The binder covers a patch on a SnoaL-like domain-containing protein from leotiomyceta. One face of a target helix offers greasy side chains flanked by lysines and an aspartate, and neighbouring loops add aromatic rings. The binder, a 78-residue minibinder, lies across this surface mainly with its first and third helices.

Target sequence: MALTDAILRAEVEKLYNSLQDQPQHSAEQAITVKRIIELHLVAFKYYDFERTKLLVDPNYKQHSIFVGDGRESLIDMAKIMEKWAESKWTEPGKPHIKMNIKRILVDGPYVVVQHHSQRWEGDIGNHVIDIYRVKDEKFTEHWESVMDVVPESELKHENGQF

Starting binder: MNFFIAMMVFLVDLMDKKLKKKDKSGDIEEFKDFMDEYNLDATLNVINTMLSLPGLSPEDRKKLEKAKKKLKKVMKKH

A model of the two together, with the target as the first chain:
Amino acid sequence: MALTDAILRAEVEKLYNSLQDQPQHSAEQAITVKRIIELHLVAFKYYDFERTKLLVDPNYKQHSIFVGDGRESLIDMAKIMEKWAESKWTEPGKPHIKMNIKRILVDGPYVVVQHHSQRWEGDIGNHVIDIYRVKDEKFTEHWESVMDVVPESELKHENGQF
Amino acid sequence: MNFFIAMMVFLVDLMDKKLKKKDKSGDIEEFKDFMDEYNLDATLNVINTMLSLPGLSPEDRKKLEKAKKKLKKVMKKH
């Protein structure tokens, strides 16, 4: 499915405006928030790697356990995720691992993304915290923490997991 | 077993099964399209990256090595 700048921009704005339980962002912070939303869309929903390259530093420093250093390693993993999603999702449109963003925080050069990740149809999912470093309008470094979402009955409270 | 390792094992198995069905036709252009569609080089790069990481359990290493051997056989059949 071909992605256009107009479609991408509209979807970024829609997702940005849908964010809840967020601090008020300065104009500069809002640009950063929209850029990380854009990265998630181009790399992990639309699998548009030319647009991904515009957002990610070639020497992208990776701290994830299973992804190597550099922009190429990120794109290799995204290519794998694309094929995985094609085998695990039957919905209309572009099959993709769902990354339902819950919160985005910005402090200086750091961006924190909290999302609910679903790897296959019916997946209860993962609770993921990503931290990115931004420099010169590109993402240059990434950390993550991943925890299983559990059935609601296993919680010791009624506040949900997000 | 870690999800990323399970994903790699699953995809290599799927590639092998789909290649065996396409290989019956003998159509080299159809095989070339398969190779490009499944990003076999990217798949090998990811497996090698995982195998090089510290803290990989012996069980997970064995599964990835088996997947790597199968992937290399898939890559050689064209």
């Amino acid at each position: 499915m071909a992605l256009t700048d107009a479609i991408l921009r509209a979807e970024v704005e829609k997702l940005y405006n849908s964010l809840q339980d967020q601090p008020q962002h300065s104009a500069e912070q809002a640009i950063t928030v929209k850029r990380i939303i854009e990265l998630h869309l181009v790399a992990f929903k639309y699998y548009d790697f030319e647009r991904t390259k515009l957002l990610v530093d070639p020497n992208y420093k990776q701290h994830s356990i299973f992804v190597g250093d550099g922009r190429e390693s990120l794109i290799d993993m995204a290519k794998i995720m694309e094929k995985w999603a094609e085998s695990k999702w039957t919905e209309p449109g572009k099959p993709h691992i769902k990354m339902n963003i819950k919160r985005i925080l910005v402090d200086g050069p750091y961006v924190v993304v909290q999302h609910h990740s679903q790897r296959w149809e019916g997946d209860i999912g993962n609770h993921v915290i990503d931290i990115y470093r931004v420099k010169d309008e590109k993402f240059t470094e990434h950390w993550e923490s991943v925890m299983d979402v559990v059935p609601e009955s296993e919680l010791k409270h009624e506040n949900g997991q997000f | 077993m870690n999800f990323f390792i399970a994903m790699m094992v699953f995809l290599v198995d799927l590639m092998d099964k789909k290649l065996k069905k396409k290989d019956k036709s003998g159509d080299i252009e159809e095989f070339k399209d398969f190779m490009d569609e499944y990003n076999l080089d990217a798949t090998l790069n990811v497996i090698n990256t995982m195998l090089s990481l510290p803290g990989l359990s012996p069980e997970d290493r064995k599964k990835l090595e088996k997947a790597k051997k199968k992937l290399k056989k898939v890559m050689k059949k064209h």

All structures and outcomes here are computed, with no binding measurement behind them. Each mutant is built on the running best, initially the starting binder, and compared with it.

## Mutant 1: position 53

Q: The binder's Leu53 sits in a loop, against target Phe66. What happens with alanine in place of Leu53?

A: Predicted binding is stronger, and this becomes the running best. Alanine still touches Phe66, while binder Thr49 gains contact with target Val67. The smaller side chain may let the binder settle closer to the target loop.

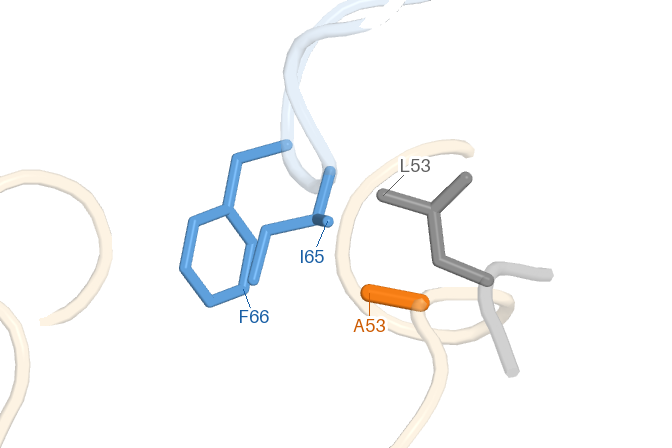
Alanine in place of Leu53 near target Ile65 and Phe66, with the old side chain gray, the new one orange and target residues blue. Only one of the repeated predictions is pictured each time, with dashes for its possible hydrogen bonds; the text goes by what most predictions agree on, which may be fewer bonds.

## Mutant 2: positions 3 and 45

Q: Binder Phe3, in the first helix, rests against target Trp84, Arg119 and Trp120. Asn45, in the third, hydrogen-bonds to target Asp76. What about tyrosine in place of Phe3 and glutamine in place of Asn45?

A: Computed binding goes down. Tyrosine trades Trp120 for target Ile97, and glutamine finds no lasting partner. The binder shifts, pulling its Met7 and Met8 off target Ile80. Either mutation could be responsible.

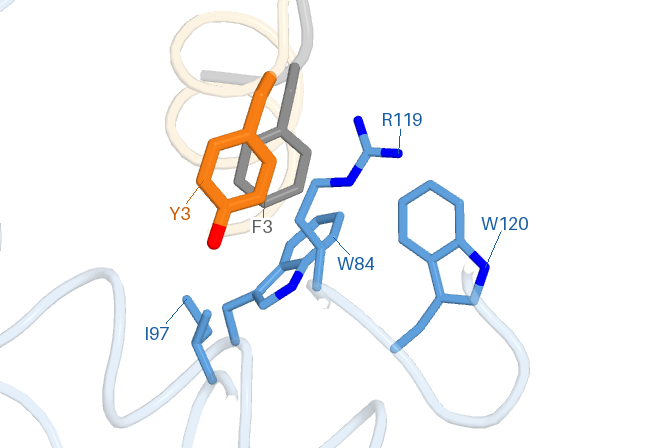
Tyrosine in place of Phe3, with target Trp84, Ile97, Arg119 and Trp120.

## Mutant 3: positions 37 and 46

Q: In the binder's third helix, Glu37 forms a salt bridge with target Lys83, and Val46 touches target Asp76 and Met77. How do lysine in place of Glu37 and glutamate in place of Val46 fare?

A: The pair is predicted to weaken binding. Lys37 makes a backbone hydrogen bond to target Lys79 but brings positive charge near Lys83, and Glu46 only grazes Met77. Repulsion and lost greasy contact are both plausible causes.

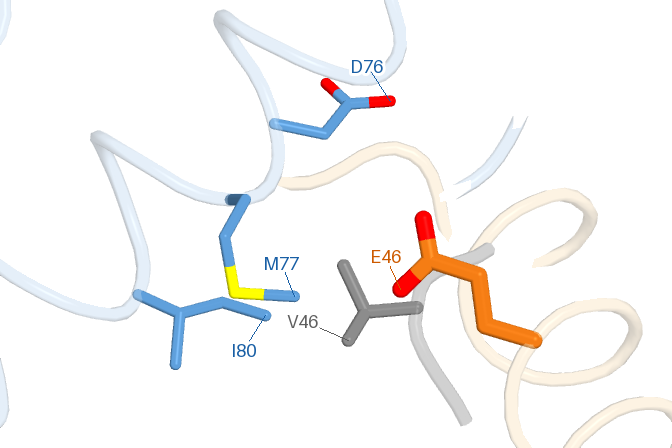
Glutamate in place of Val46, with target Asp76, Met77 and Ile80.

## Mutant 4: position 4

Q: Binder Phe4, in the first helix, nestles among target Phe66, Met77 and Met81. What does tyrosine in place of Phe4 do?

A: Predicted binding is about the same, so phenylalanine stays. Tyrosine hydrogen-bonds to target Glu144 but loses Met81. The new bond may only repay the cost of taking a hydroxyl out of water.

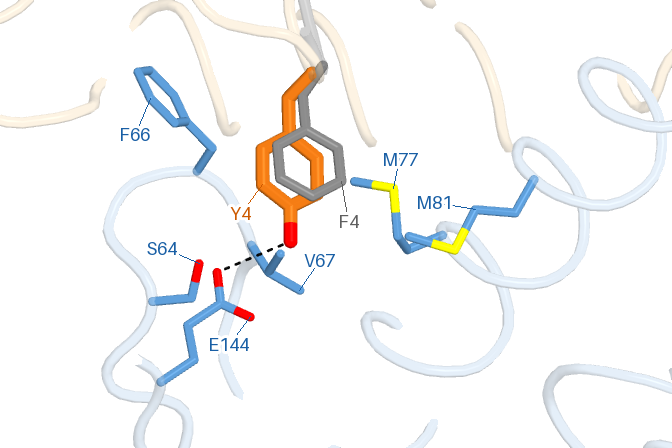
Tyrosine in place of Phe4, with target Phe66, Met77, Met81 and Glu144.

## Mutant 5: position 10

Q: Further along that helix, binder Phe10 lies against target Trp84, Ser87 and Lys88. What follows from histidine in place of Phe10?

A: Computed binding holds steady, and the mutation is not kept. Histidine still meets Trp84 and Lys88, and hydrogen-bonds to Ser87. A smaller, more polar ring seems able to do the same job.

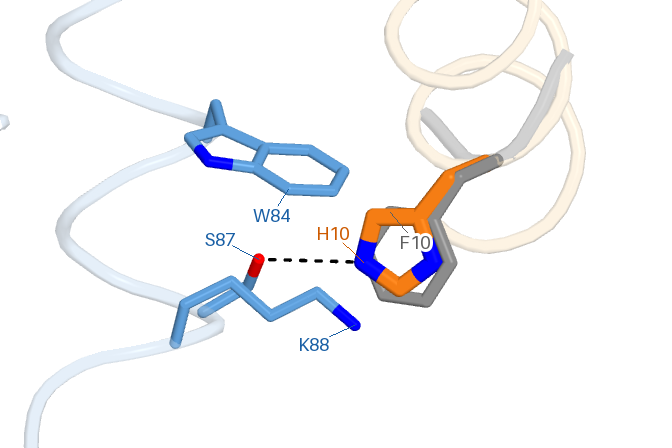
Histidine in place of Phe10, with target Trp84, Ser87 and Lys88.

## Mutant 6: position 49

Q: Binder Thr49, in the third helix, touches target Val67. What about asparagine in place of Thr49?

A: The binder is about as likely to bind, by the model, and threonine stays. Asparagine gives up Val67 and merely brushes target Phe66, Gly68 and Ser73, suggesting that the Val67 contact is worth little.

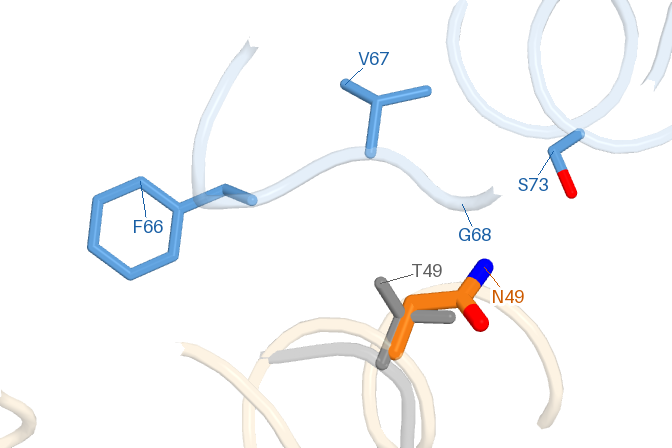
Asparagine in place of Thr49, with target Phe66, Val67, Gly68 and Ser73.

## Mutant 7: position 38

Q: Binder Tyr38, early in the third helix, leans on target Lys83. What happens with glutamate in place of Tyr38?

A: This is predicted to strengthen binding and becomes the running best. Glutamate forms a salt bridge with target Lys79, while binder Phe34 and Asn39 take up contact with Lys83. Negative charge probably suits this lysine-rich edge, though the rearranged neighbours may also contribute.

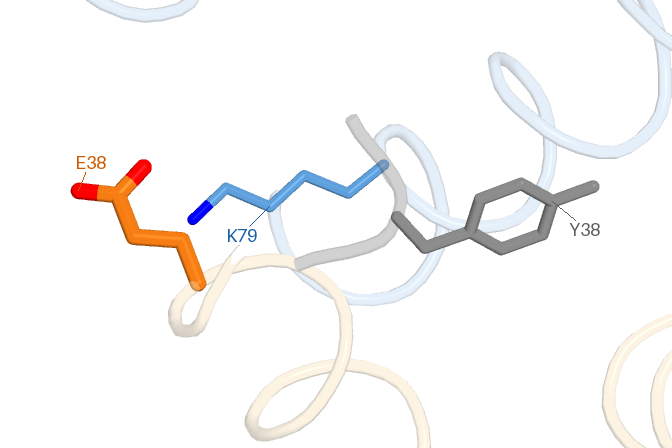
Glutamate in place of Tyr38 near target Lys79, with the old binder laid onto the new pose.

## Mutant 8: position 10

Q: Binder Phe10 still covers target Trp84, Ser87 and Lys88. How does lysine in place of Phe10 fare?

A: Predicted binding is far weaker, and phenylalanine stays. Lysine reaches Trp84 but sets its positive charge beside Lys88. Since histidine is tolerated, the likely trouble is that charge or the missing ring, more than polarity itself.

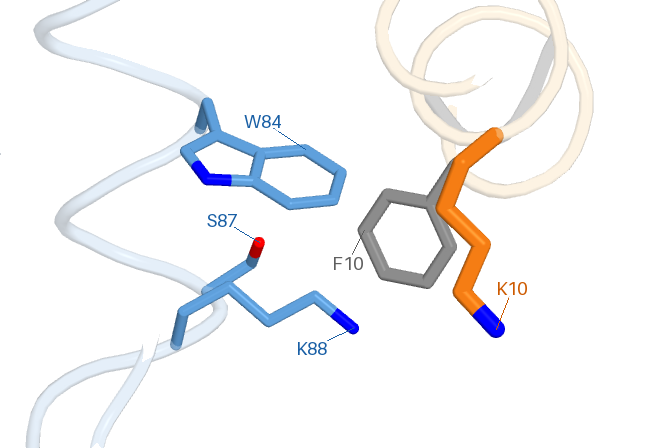
Lysine in place of Phe10, with target Trp84, Ser87 and Lys88.

## Mutant 9: positions 3 and 5

Q: Binder Phe3 contacts target Trp84, Arg119 and Trp120, and nearby Ile5 touches target Phe66. What about methionine in place of Phe3 and serine in place of Ile5?

A: Computed binding goes down sharply. Methionine keeps only Arg119, and serine has no stable contact. Both mutations withdraw greasy surface from the target's aromatic rings, a likely cause, though their shares cannot be separated.

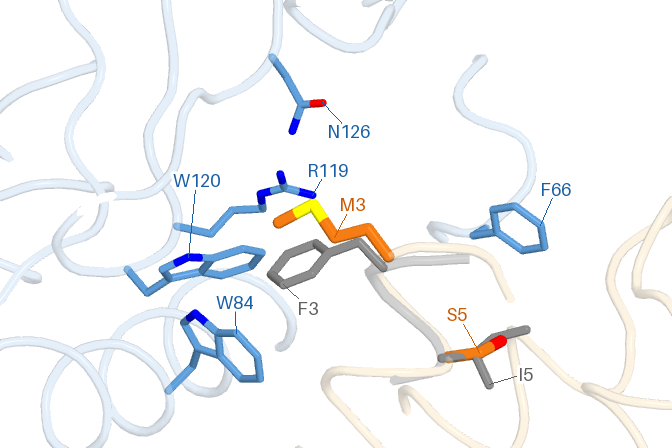
Methionine in place of Phe3 and serine in place of Ile5, with target Phe66, Trp84, Arg119 and Trp120.

## Mutant 10: position 10

Q: With Glu38 now present, what does histidine in place of Phe10 do beside target Trp84, Ser87 and Lys88?

A: Predicted binding is essentially unchanged, and phenylalanine remains. Histidine again hydrogen-bonds to Ser87 and keeps its ring against Trp84 and Lys88, although binder Leu11 slips off Trp84.

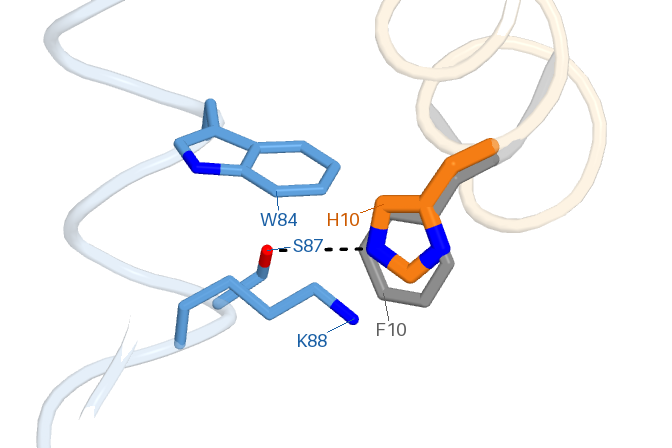
Histidine in place of Phe10, beside target Trp84, Ser87 and Lys88.

## Mutant 11: position 39

Q: Binder Asn39, in the third helix, touches target Lys83. What comes of tryptophan in place of Asn39?

A: Computed binding stays level, so the mutation is dropped. Tryptophan spreads over target Lys79, Ile80 and Lys83 and hydrogen-bonds to the Lys79 backbone. However, binder Leu11 loses Ile80 and Phe34 loses Lys83, so gains and losses may cancel.

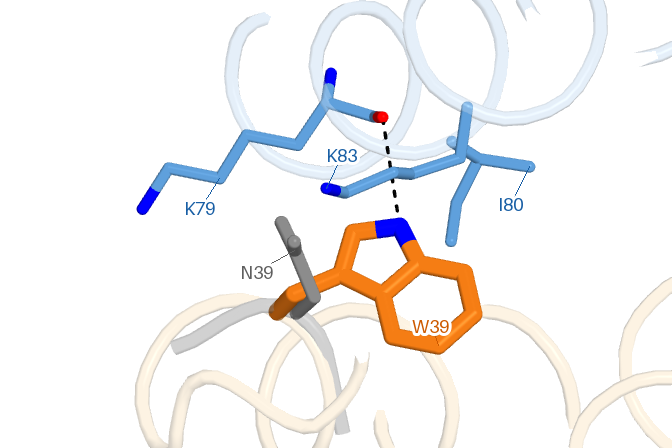
Tryptophan in place of Asn39, with target Lys79, Ile80 and Lys83.

## Mutant 12: position 49

Q: Binder Thr49 still meets target Val67. How does asparagine in place of Thr49 fare alongside Glu38?

A: It is predicted to leave binding much as it is, and is not kept. As before, asparagine only skims target Phe66, Gly68 and Ser73.

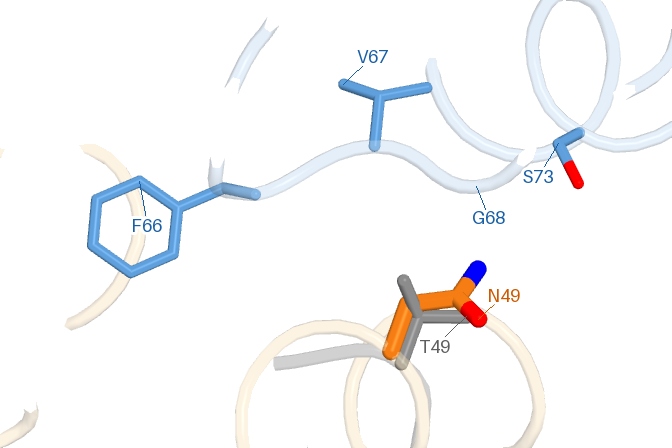
Asparagine in place of Thr49, near target Phe66, Val67, Gly68 and Ser73.

## Mutant 13: positions 39 and 43

Q: Binder Asn39 touches target Lys83, and Thr43, a helical turn later, touches target Ile80. What about threonine in place of Asn39 and phenylalanine in place of Thr43?

A: This mutant is more likely to bind, by the model, and becomes the running best. Threonine keeps Lys83, while phenylalanine spans Ile80 and Lys83. Binder Met8 loses Ile80, and Phe10 loses target Ser87. The new ring plausibly covers the isoleucine and the lysine's greasy stem, but neither mutation is tested alone.

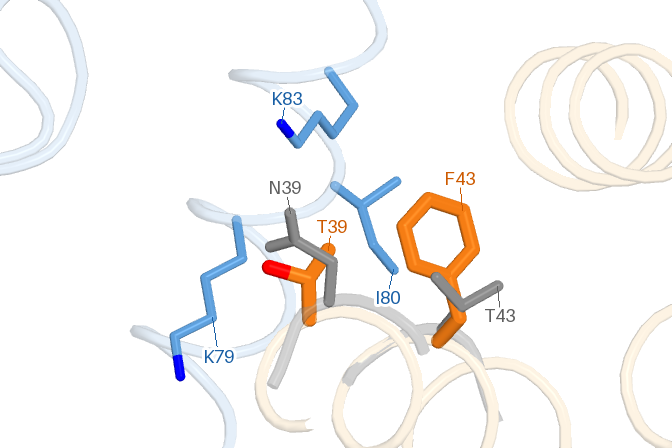
Threonine in place of Asn39 and phenylalanine in place of Thr43, with target Lys79, Ile80 and Lys83.

## Mutant 14: positions 7 and 10

Q: In the binder's first helix, Met7 sits against target Ile80, Met81 and Trp84, and Phe10 against Trp84 and Lys88. What happens with tyrosine in place of Met7 and tryptophan in place of Phe10?

A: The binder is far less likely to bind, by the model, and both mutations are dropped. It cannot be placed reliably on the target, so contacts offer no explanation. Crowding around Trp84 by the larger side chains is one guess.

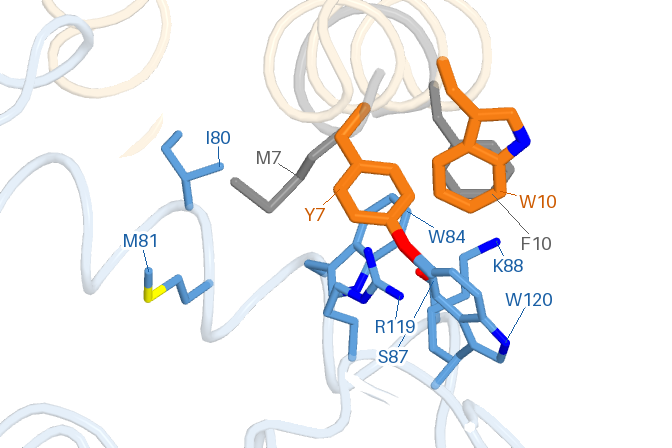
Tyrosine in place of Met7 and tryptophan in place of Phe10, with target Ile80, Met81, Trp84 and Lys88.

## Mutant 15: positions 13 and 49

Q: Binder Asp13, in the first helix, has no regular target partner, while Thr49 touches target Val67. What about asparagine in place of Asp13 and asparagine in place of Thr49?

A: Predicted binding hardly moves, and neither is kept. Asn13 also lacks a partner, and Asn49 only brushes the target, so neither position seems to bear much load.

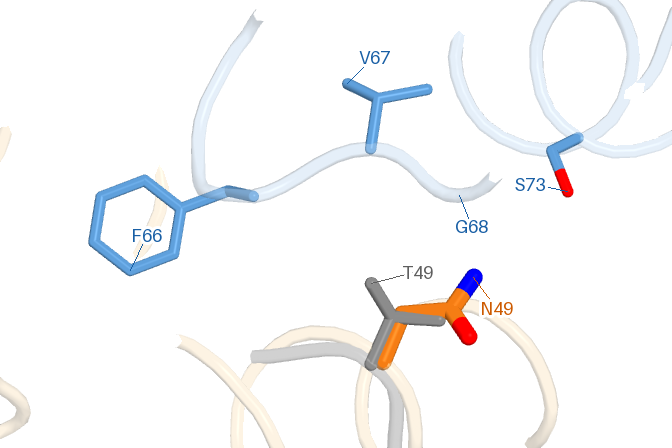
Asparagine in place of Thr49, alongside target Phe66, Val67, Gly68 and Ser73.

## Mutant 16: position 4

Q: Binder Phe4 remains among target Phe66, Met77 and Met81. What does tyrosine in place of Phe4 do in the current running best?

A: Computed binding is about equal, so phenylalanine stays. Tyrosine now keeps all those neighbours and hydrogen-bonds to target Glu144, but binder Phe3 loses target Trp120. Again the added bond brings no apparent net gain.

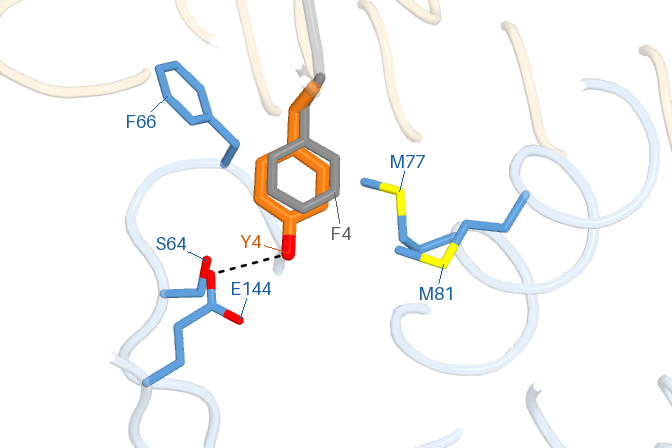
Tyrosine in place of Phe4, among target Phe66, Met77, Met81 and Glu144.

## Mutant 17: position 34

Q: Binder Phe34, in the second helix, makes a backbone hydrogen bond to target Lys83. What about leucine in place of Phe34?

A: Predicted binding is similar, and the running best stands. The bond survives, probably because it needs no particular side chain, and binder Met8 regains target Ile80.

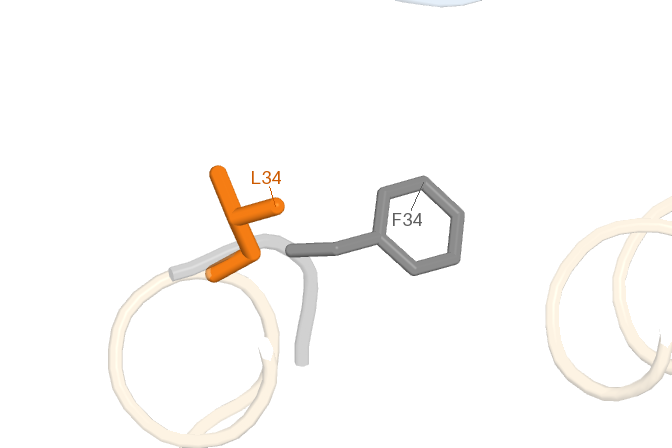
Leucine in place of Phe34, with no target residue close enough to draw.

## Mutant 18: position 49

Q: Binder Thr49 continues to touch target Val67. How does asparagine in place of Thr49 fare alone in this background?

A: Computed binding again shows no clear change, and threonine stays. Asparagine makes only glancing contact with target Phe66, Val67, Gly68 and Ser73.

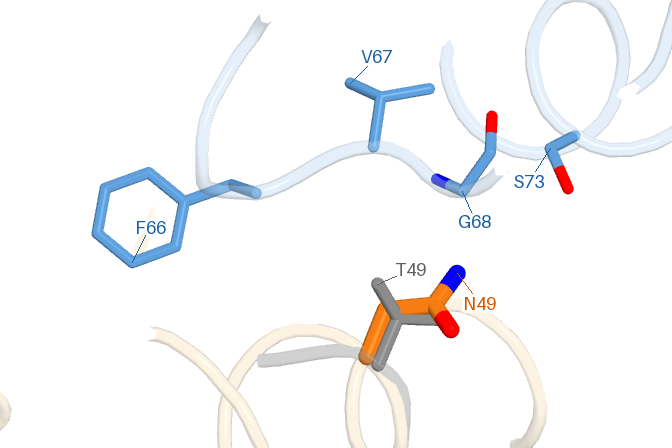
Asparagine in place of Thr49, facing target Phe66, Val67, Gly68 and Ser73.

## What this target wants

The overall best is mutant 13, carrying Glu38, Thr39, Phe43 and Ala53. Its predicted binding is far stronger than the starting binder's, and its interface is modelled with confidence.

Final binder: MNFFIAMMVFLVDLMDKKLKKKDKSGDIEEFKDFMDEETLDAFLNVINTMLSAPGLSPEDRKKLEKAKKKLKKVMKKH

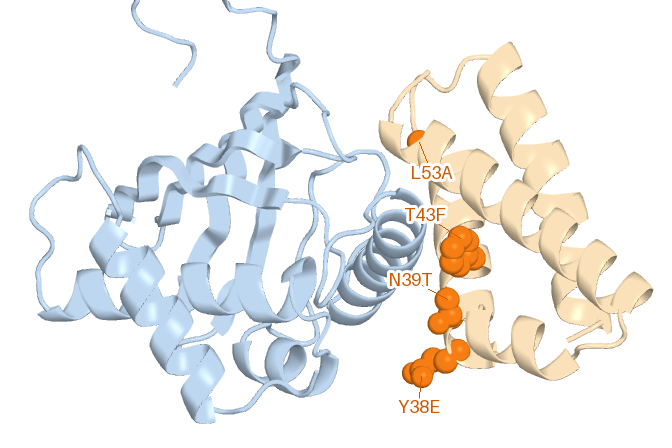
The final complex, with the target pale blue, the binder pale orange and side chains that differ from the start as orange spheres.

The predictions favor a greasy, aromatic face on the binder's first helix. Phe3, Phe4, Ile5, Met7, Phe10 and Leu11 cover the target from Phe66, across Met77, Ile80 and Met81, to Trp84 and Trp120. Tyrosine at 4 and histidine at 10 are tolerated, without predicted gain.

Along the third helix, they favor Thr39 with Phe43 over target Ile80 and Lys83, and keeping Asn45 and Val46 by target Asp76. Glutamate is preferred to tyrosine at 38, although its salt bridge is not seen in the final model. Just beyond, alanine suits position 53 better than leucine, while positions 13, 34 and 49 accept the swaps tried.

Above all, the predictions argue against lysine at binder position 10, next to target Lys88. With less certainty about individual causes, they also disfavor lysine at 37 with glutamate at 46, replacing Phe3 together with Ile5 or Asn45, and enlarging positions 7 and 10 at once.